Guess the Edit: A Binder for a Polyhydroxyalkanoic Acid System Protein

The target is a polyhydroxyalkanoic acid system protein from Cellvibrionales; the sequence shown may be one domain of it.

Target sequence: MSSISISKSHNMSNMQLQSLVEGLGRDLQLKYGGNYQIKDNLVTYTYSGIKAQISFDKLEVNIQASLGFMMTAFKGAIEEKINLYLEEKIS

Starting design, a minibinder: SSIRRLVRRLLRETERLQRDIIRDVLRRLRRRRRREEEEEEEEEEEEEEEEETEELTDEEIERLILAVFIVTAIAGYVVAFIVVARRASQ

Everything below, structures and binding outcomes alike, comes from computation; nothing was measured in a laboratory.

1. Two edits go into the starting design, both on the binder's helix 2: R63Q and I74K. Arg63 packs against the target's Ile50, on a strand. Ile74 sits among the target's Leu24, Leu28, Ile54 and Ile63, an entirely greasy neighbourhood. What verdict would you give R63Q with I74K for binding the target?

Prediction: Unfavourable; binding goes down, and by a large margin. The model finds no placement it trusts, so there are no new contacts to read. A likely reason is that I74K puts a charge where the target offers only hydrophobic side chains, though the pair is never separated here. The starting design remains the best design so far.

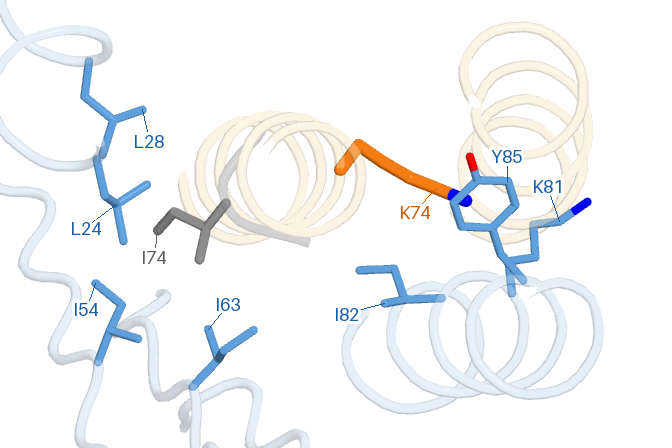
Close-up of I74K laid onto the earlier design's pose, with the old side chain gray, the new one orange and the target's Leu24, Leu28, Ile54, Ile63, Lys81, Ile82 and Tyr85 blue. Each close-up shows one of several predicted models, with close polar atoms joined by dashes; the discussion ignores those that don't recur across predictions.

2. The next design returns to the starting sequence and makes four edits on helix 2: L64R, Y77Q, F81Y and V83F. Leu64 packs on the target's Met71 and Phe74. Tyr77 packs on Leu24 and Asp27 and hydrogen-bonds to Asp27. Phe81 lies on Ser19 and Leu20, while Val83 only grazes Lys89. Up, down, or flat: binding after these edits?

Prediction: Down, and steeply. Again the complex has no dependable pose. L64R probably contributes, since it swaps a greasy side chain for a charged one beside Met71 and Phe74, but four edits arrive together and none can be singled out. All four are dropped.

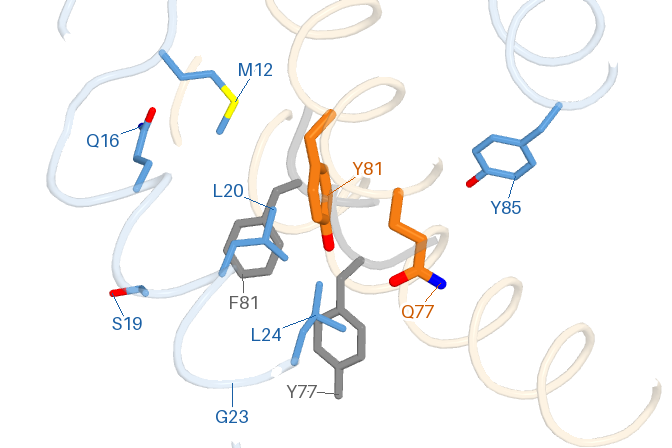
Close-up of F81Y and Y77Q, with the target's Met12, Gln16, Ser19, Leu20, Gly23, Leu24 and Tyr85.

3. Now a single edit on the starting design: L66F. Leu66, on helix 2, packs on the target's Tyr47 and Ile50, neighbours on the strand side of the site. Rate L66F: helps, hurts, or neutral?

Prediction: Neutral. Phe66 keeps Tyr47 and reaches Tyr32, but gives up Ile50. Nearby, the binder's Ile70 also trades Ile50 for Tyr32. One aromatic ring among others is probably a fair exchange for the lost aliphatic contact. With no gain to bank, the edit is not carried forward.

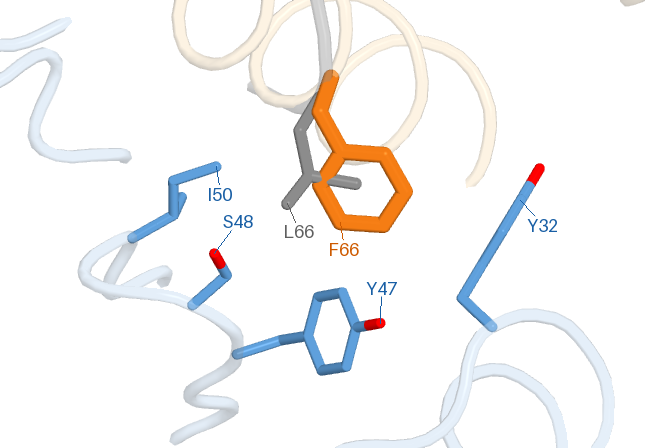
Close-up of L66F, with the target's Tyr32, Tyr47, Ser48 and Ile50.

4. Two helix 2 edits follow, V71A and F81L, again on the starting design. Val71 packs on the target's Ile4 and Ile82, and Phe81 on Ser19 and Leu20. Both new side chains are still hydrophobic, but smaller. True or false: with V71A and F81L, the binder no longer binds the target as well as the best design so far.

Prediction: True, it binds far less well. No trustworthy pose comes back, so the new contacts are unknown. Lost bulk at two greasy contact points is a reasonable suspicion, but the design cannot say which edit matters more. Val71 and Phe81 both stay.

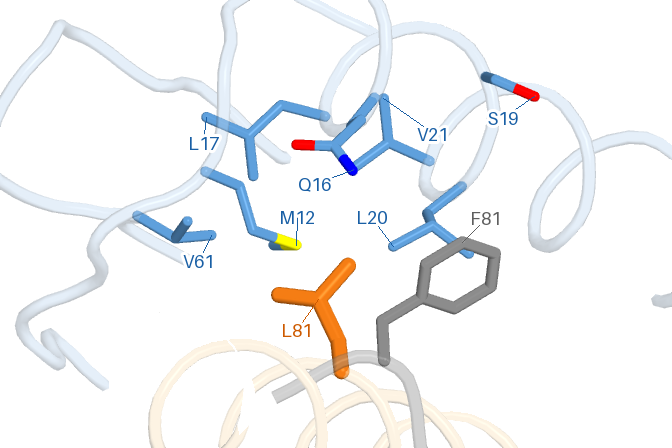
Close-up of F81L, with the target's Met12, Gln16, Leu17, Ser19, Leu20, Val21 and Val61.

5. The same two positions change differently here, with company: V71R, V78I, F81N and R86L, all on helix 2 of the starting design. Val71 packs on the target's Ile4 and Ile82, Val78 on Val61, Phe81 on Ser19 and Leu20, and Arg86 on Ile90. Does this set of edits sacrifice binding strength?

Prediction: Yes, a great deal of strength is sacrificed. The model cannot place the binder with any assurance. Charged Arg71 next to two isoleucines, and polar Asn81 in place of an aromatic ring, are the likeliest troublemakers, though the bundle hides each share. The starting design still leads.

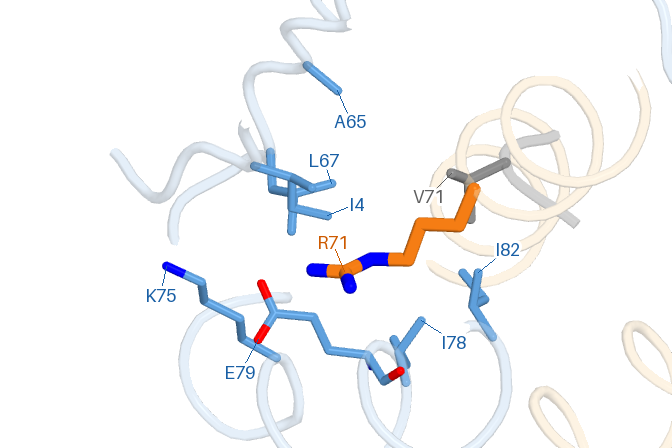
Close-up of V71R, with the target's Ile4, Ala65, Leu67, Lys75, Ile78, Glu79 and Ile82.

6. One edit, again on the starting design: I70W. Ile70 is on helix 2 and packs on the target's Tyr45 and Ile50, both strand residues. Trp is hydrophobic too, but much larger. Predict the outcome of I70W on complex formation with the target.

Prediction: Complex formation is predicted to be strongly disfavoured. The confident pose disappears, and this time a single edit is responsible. Since greasiness is kept, size is the probable problem: the space near Tyr45 and Ile50 seems not to accept so large a side chain. Ile70 is kept.

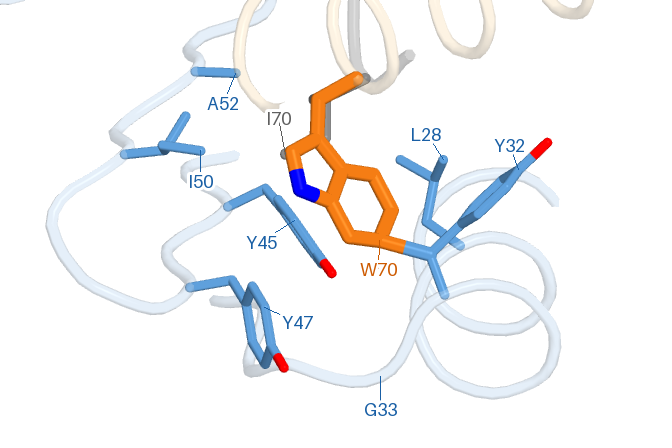
Close-up of I70W, with the target's Leu28, Tyr32, Gly33, Tyr45, Tyr47, Ile50 and Ala52.

7. Another lone edit on the starting design: E60K, which reverses a charge near the start of helix 2. Glu60 packs on the target's Met70. What verdict would you give E60K for binding the target?

Prediction: Favourable; binding goes up. Lys60 now packs on the target's Phe69, and the binder's Leu56 adds a contact with Met71. Gln18 loses its hydrogen bond to Tyr32, and Ala67 its contact with Ile50. A positively charged side chain can sit well against an aromatic ring, which may be part of the reason. E60K is carried forward, and this design becomes the best design so far.

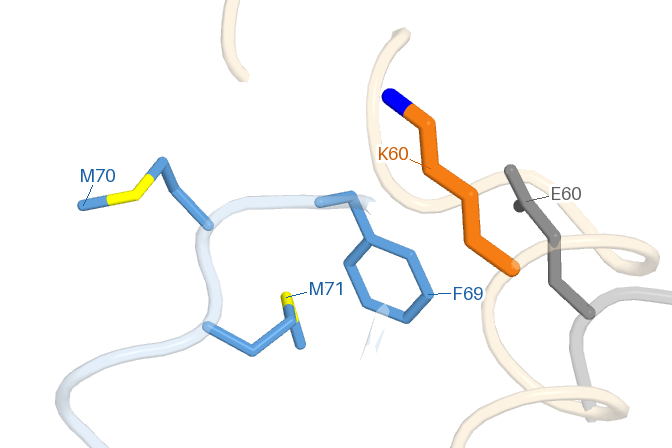
Close-up of E60K, with the target's Phe69, Met70 and Met71.

8. On top of E60K comes R28Y, on helix 1. Arg28 packs on the target's Phe74, a helix residue. Up, down, or flat: binding after R28Y?

Prediction: Down. Tyr28 still packs on Phe74, and there are even gains elsewhere: the binder's Asp24 forms a salt bridge with Lys81, and Ala67 touches Ile50 and Leu67. The contacts therefore do not explain the drop. They only caution that a longer contact list need not mean a better predicted binder. Arg28 stays.

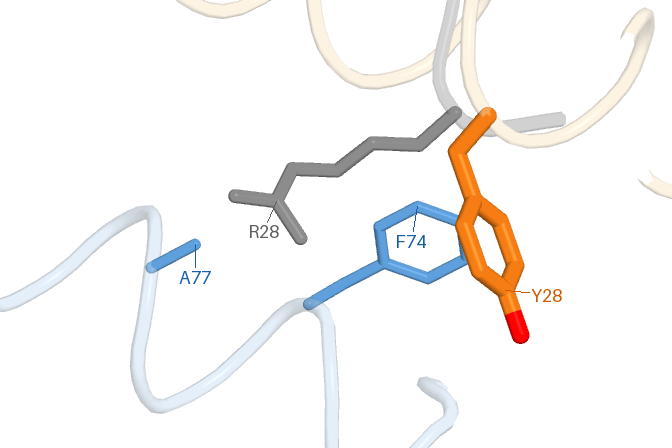
Close-up of R28Y, with the target's Phe74 and Ala77.

9. The next design adds L6R and R63Q to the best design so far. Leu6, on helix 1, has no steady contact with the target. Arg63, on helix 2, now packs on Ile50 and its side chain hydrogen-bonds to the backbone of Gly49. Rate L6R with R63Q: helps, hurts, or neutral?

Prediction: Hurts, and badly. Arg6 still finds no steady contact, and Gln63 only brushes the loop residues around Gly49 and Phe69. Phe81 loses Met12 and Gln16, while Val71 loses Ala65. The lost hydrogen bond may contribute, but the contacts do not account for so large a fall, and the two edits are not separated. Neither is kept.

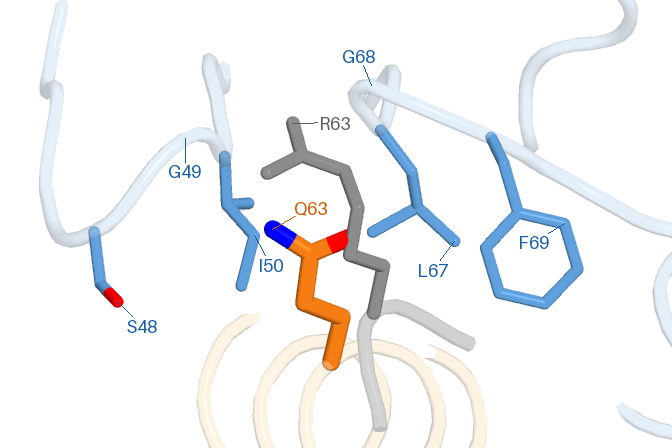
Close-up of R63Q, with the target's Ser48, Gly49, Ile50, Leu67, Gly68 and Phe69.

10. Position 81 returns, this time alone: F81M on the best design so far. In this design Phe81 packs on the target's Met12, Gln16, Ser19 and Leu20. Met is flexible and hydrophobic, but has no ring. True or false: with F81M, the binder no longer binds the target as well as the best design so far.

Prediction: True, it binds less well. Met81 holds on to Leu20 only. Elsewhere, Thr14 gains a hydrogen bond to Tyr85, while Tyr77 loses the one to Asp27. The plain inference is that Met does not replace the broad surface of the aromatic ring. Phe81 remains.

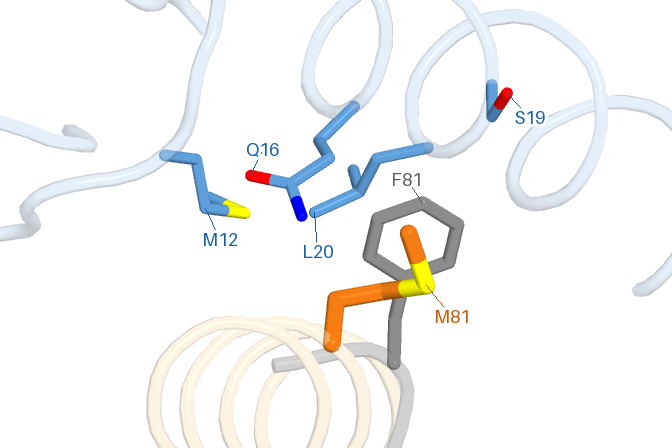
Close-up of F81M, with the target's Met12, Gln16, Ser19 and Leu20.

11. Four edits join E60K: L29V on helix 1, and R63Q, V68I and F69K on helix 2. Leu29 packs on the target's Phe74. Arg63 packs on Ile50 and hydrogen-bonds to the backbone of Gly49. Val68 packs on Ile78, and Phe69 on Tyr32. Does this set of edits sacrifice binding strength?

Prediction: No, strength improves. Val29, Ile68 and Lys69 keep their predecessors' partners. Gln63 now hydrogen-bonds to the backbone of Ser48 and packs on Phe69. On helix 1, Asp24 gains a salt bridge with Lys81 and Thr14 a hydrogen bond to Tyr85. The polar gains may help, but no single edit earns the credit. R63Q, seen in two failed designs, is evidently tolerable in this setting. All four are carried forward.

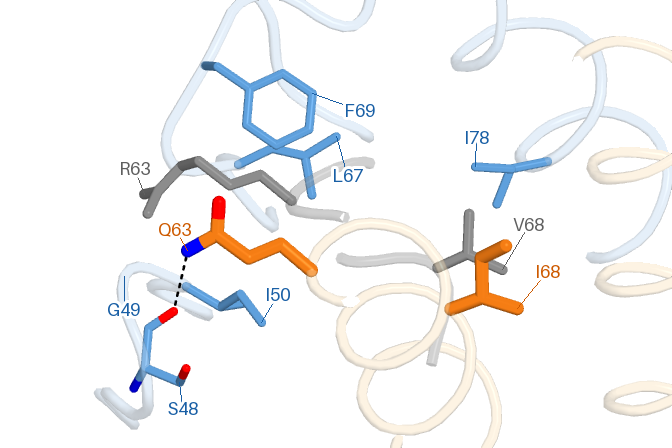
Close-up of R63Q and V68I, with the target's Ser48, Gly49, Ile50, Leu67, Phe69 and Ile78.

12. A single helix 1 edit is tried on this new best: T14F. Thr14 hydrogen-bonds to the target's Tyr85, on a helix. Predict the outcome of T14F on complex formation with the target.

Prediction: Complex formation is predicted to be strongly disfavoured. Phe14 merely skims Tyr85, and the hydrogen bond is gone. Phe is both bulkier than Thr and unable to hydrogen-bond through its side chain; either could be the cause, and the contacts do not decide between them. Thr14 stays.

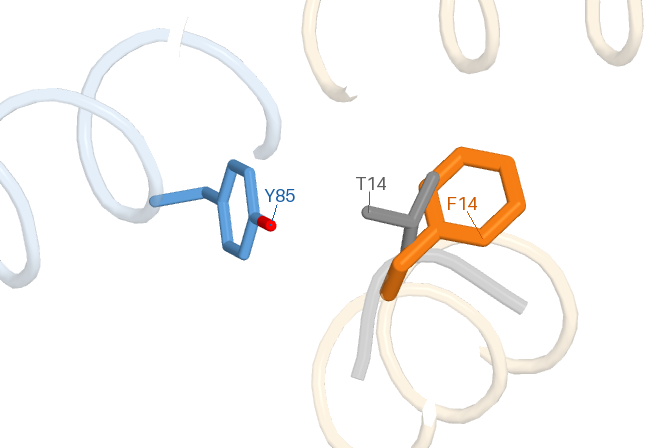
Close-up of T14F, with the target's Tyr85.

13. Next comes Y77N alone, on helix 2. Tyr77 packs on the target's Leu20, Gly23, Leu24 and Asp27, and its side chain hydrogen-bonds to Asp27 and to the backbone of Gly23. What verdict would you give Y77N for binding the target?

Prediction: Neutral; binding is about flat. Asn77 keeps Leu24 and the hydrogen bond to Asp27, but loses the rest. Gln63 also lets go of Phe69, and Ile82 of His10. Perhaps the surviving polar link to Asp27 softens the loss of the ring. The best design so far keeps its Tyr.

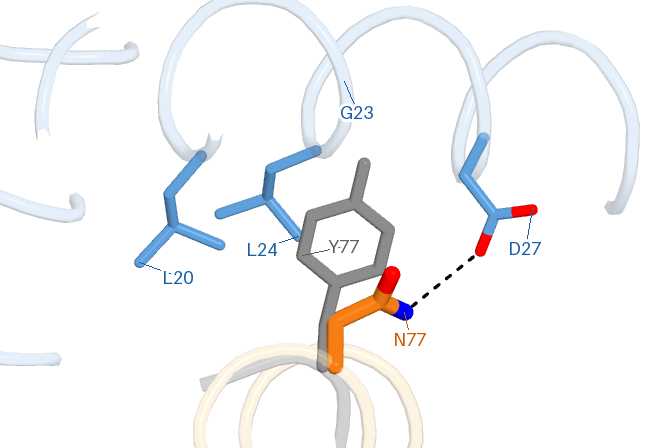
Close-up of Y77N, with the target's Leu20, Gly23, Leu24 and Asp27.

14. Two edits now, one on each helix: E13V and A67R. Glu13 packs on the target's Tyr85 and forms a salt bridge with Lys89. Ala67 packs on Ile50 and Leu67. Up, down, or flat: binding after E13V with A67R?

Prediction: Down, by a wide margin. Val13 still touches Tyr85, but having no charge it cannot pair with Lys89. Arg67 keeps its neighbours and adds a side-chain hydrogen bond to the backbone of the target's Leu67. Around them, Asp24 loses its salt bridge with Lys81 and Gln63 its hydrogen bond to Ser48. The lost acid is a sensible suspect, not a proven one. Both edits are discarded.

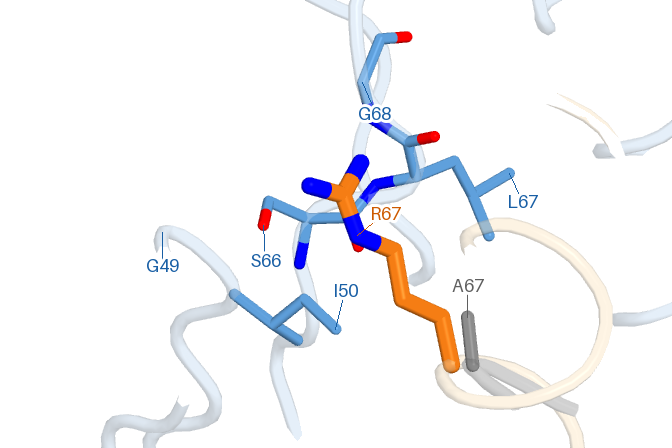
Close-up of A67R, with the target's Gly49, Ile50, Ser66, Leu67 and Gly68.

15. Four edits to the best design so far: E13D on helix 1, and K60D, G76A and Y77T on helix 2. Glu13 has its salt bridge with the target's Lys89 and packs on Tyr85. Lys60 packs on Phe69. Gly76 has no steady contact. Tyr77 packs on Leu20, Gly23, Leu24 and Asp27, with hydrogen bonds to Asp27 and the backbone of Gly23. Rate this set of edits: helps, hurts, or neutral?

Prediction: Hurts. Asp13 keeps the salt bridge, but Asp60 hardly meets the target, Ala76 just grazes Tyr85, and Thr77 retains only Leu24. Smaller side chains at 60 and 77 probably leave less to hold on with, though the shares stay mixed. None of the four is adopted.

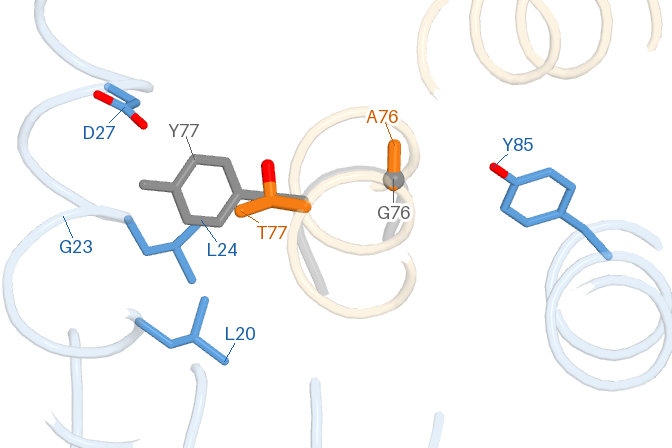
Close-up of Y77T and G76A, with the target's Leu20, Gly23, Leu24, Asp27 and Tyr85.

16. E13D comes back with a different partner, A88L, near the end of helix 2. Glu13 packs on the target's Tyr85 and pairs with Lys89; Ala88 has no steady contact. True or false: with E13D and A88L, the binder no longer binds the target as well as the best design so far.

Prediction: False; it binds better now. Asp13 packs on both Tyr85 and Lys89 and keeps the salt bridge, so the needed charge survives in a shorter side chain. Leu88 still touches nothing steadily. Phe81 regains Met12 and Gln16, while Thr14 and Tyr77 lose their hydrogen bonds. The contacts do not show which edit brings the gain. Both are carried forward.

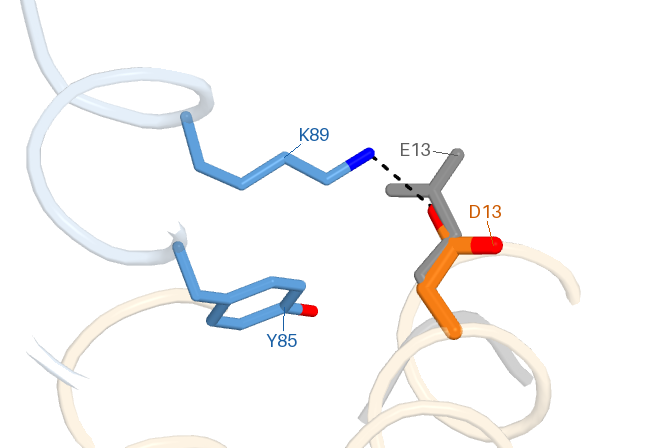
Close-up of E13D, with the target's Tyr85 and Lys89.

17. Four edits are made to this latest best: L56M in the loop between the helices, and K60E, V79A and F81E on helix 2. Leu56 packs on the target's Phe74 and Lys60 on Phe69. Val79 packs on Tyr85, Lys89 and Ile90, and Phe81 on Met12, Gln16, Ser19 and Leu20. Does this set of edits sacrifice binding strength?

Prediction: Yes, strength is sacrificed. Met56 adds Phe69 to Phe74, and Thr14 and Leu10 gain hydrogen bonds to Tyr85. But Glu60 barely meets Phe69, Ala79 keeps only Ile90, and Glu81 keeps only Leu20. Losing hydrophobic surface at 79 and 81 is a likely cause, though the edits are not tested apart. All four are set aside.

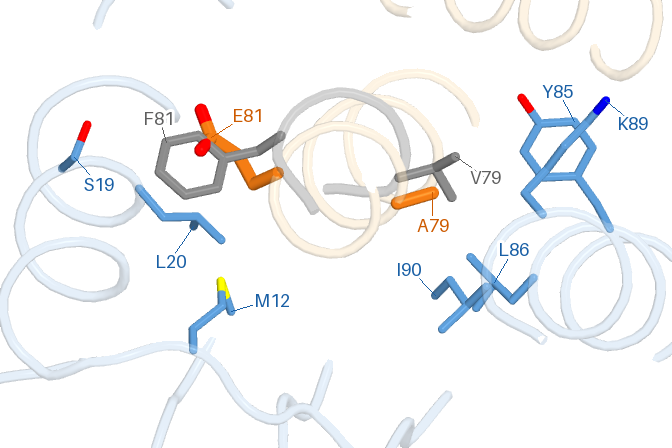
Close-up of V79A and F81E, with the target's Met12, Ser19, Leu20, Tyr85, Leu86, Lys89 and Ile90.

The overall best is therefore the design from paragraph 16, carrying E13D, L29V, E60K, R63Q, V68I, F69K and A88L. It is predicted to bind far better than the starting design.

Final design: SSIRRLVRRLLRDTERLQRDIIRDVLRRVRRRRRREEEEEEEEEEEEEEEEETEELTDEKIEQLILAIKIVTAIAGYVVAFIVVARRLSQ

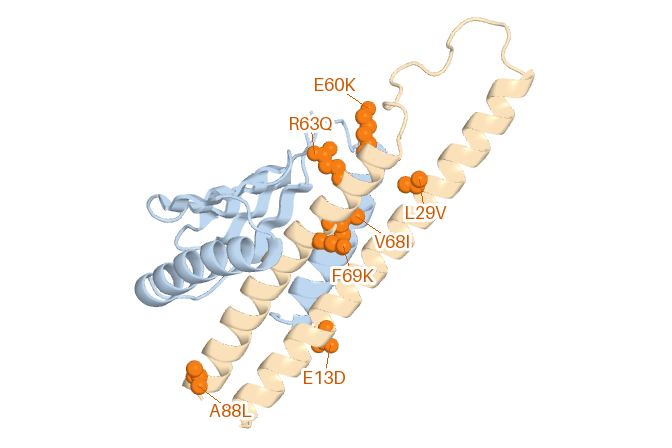
The whole final complex, with the target pale blue, the binder pale orange and the side chains that differ from the start shown as orange spheres.

What this target wants from a binder

The predictions favor a helix 2 that stays hydrophobic where it meets the target's greasy surface. The clearest evidence is at two positions. Ile70 suits Tyr45 and Ile50, and Trp there is strongly disfavoured. Phe81 suits the patch around Met12 and Leu20: Met alone is worse, and every other replacement tried falls in a losing bundle. Position 66 is more forgiving, accepting Leu or Phe. Ile74, Val71, Leu64 and Val79 also line greasy contacts, and keeping them hydrophobic looks prudent, but their edits were only tested in company.

Charge and polarity matter at the edges. At position 13 an acid, Glu or Asp, can pair with the target's Lys89; the one design that removes it fares far worse, alongside another edit. At position 60 Lys is favoured over Glu, near Phe69, and both later returns to an acid sit in weaker designs. Position 14 favors Thr over bulky Phe, although its hydrogen bond to Tyr85 comes and goes even among good designs. Arg28 is preferred to Tyr for reasons the contacts do not reveal. Tyr77 can become Asn at little predicted cost, and Gln63 works in the final setting without being a proven gain by itself.

What to avoid, on these predictions, is a charge buried among the target's isoleucines and leucines, an oversized ring at position 70 or 14, and a shrunken or polar side chain at position 81.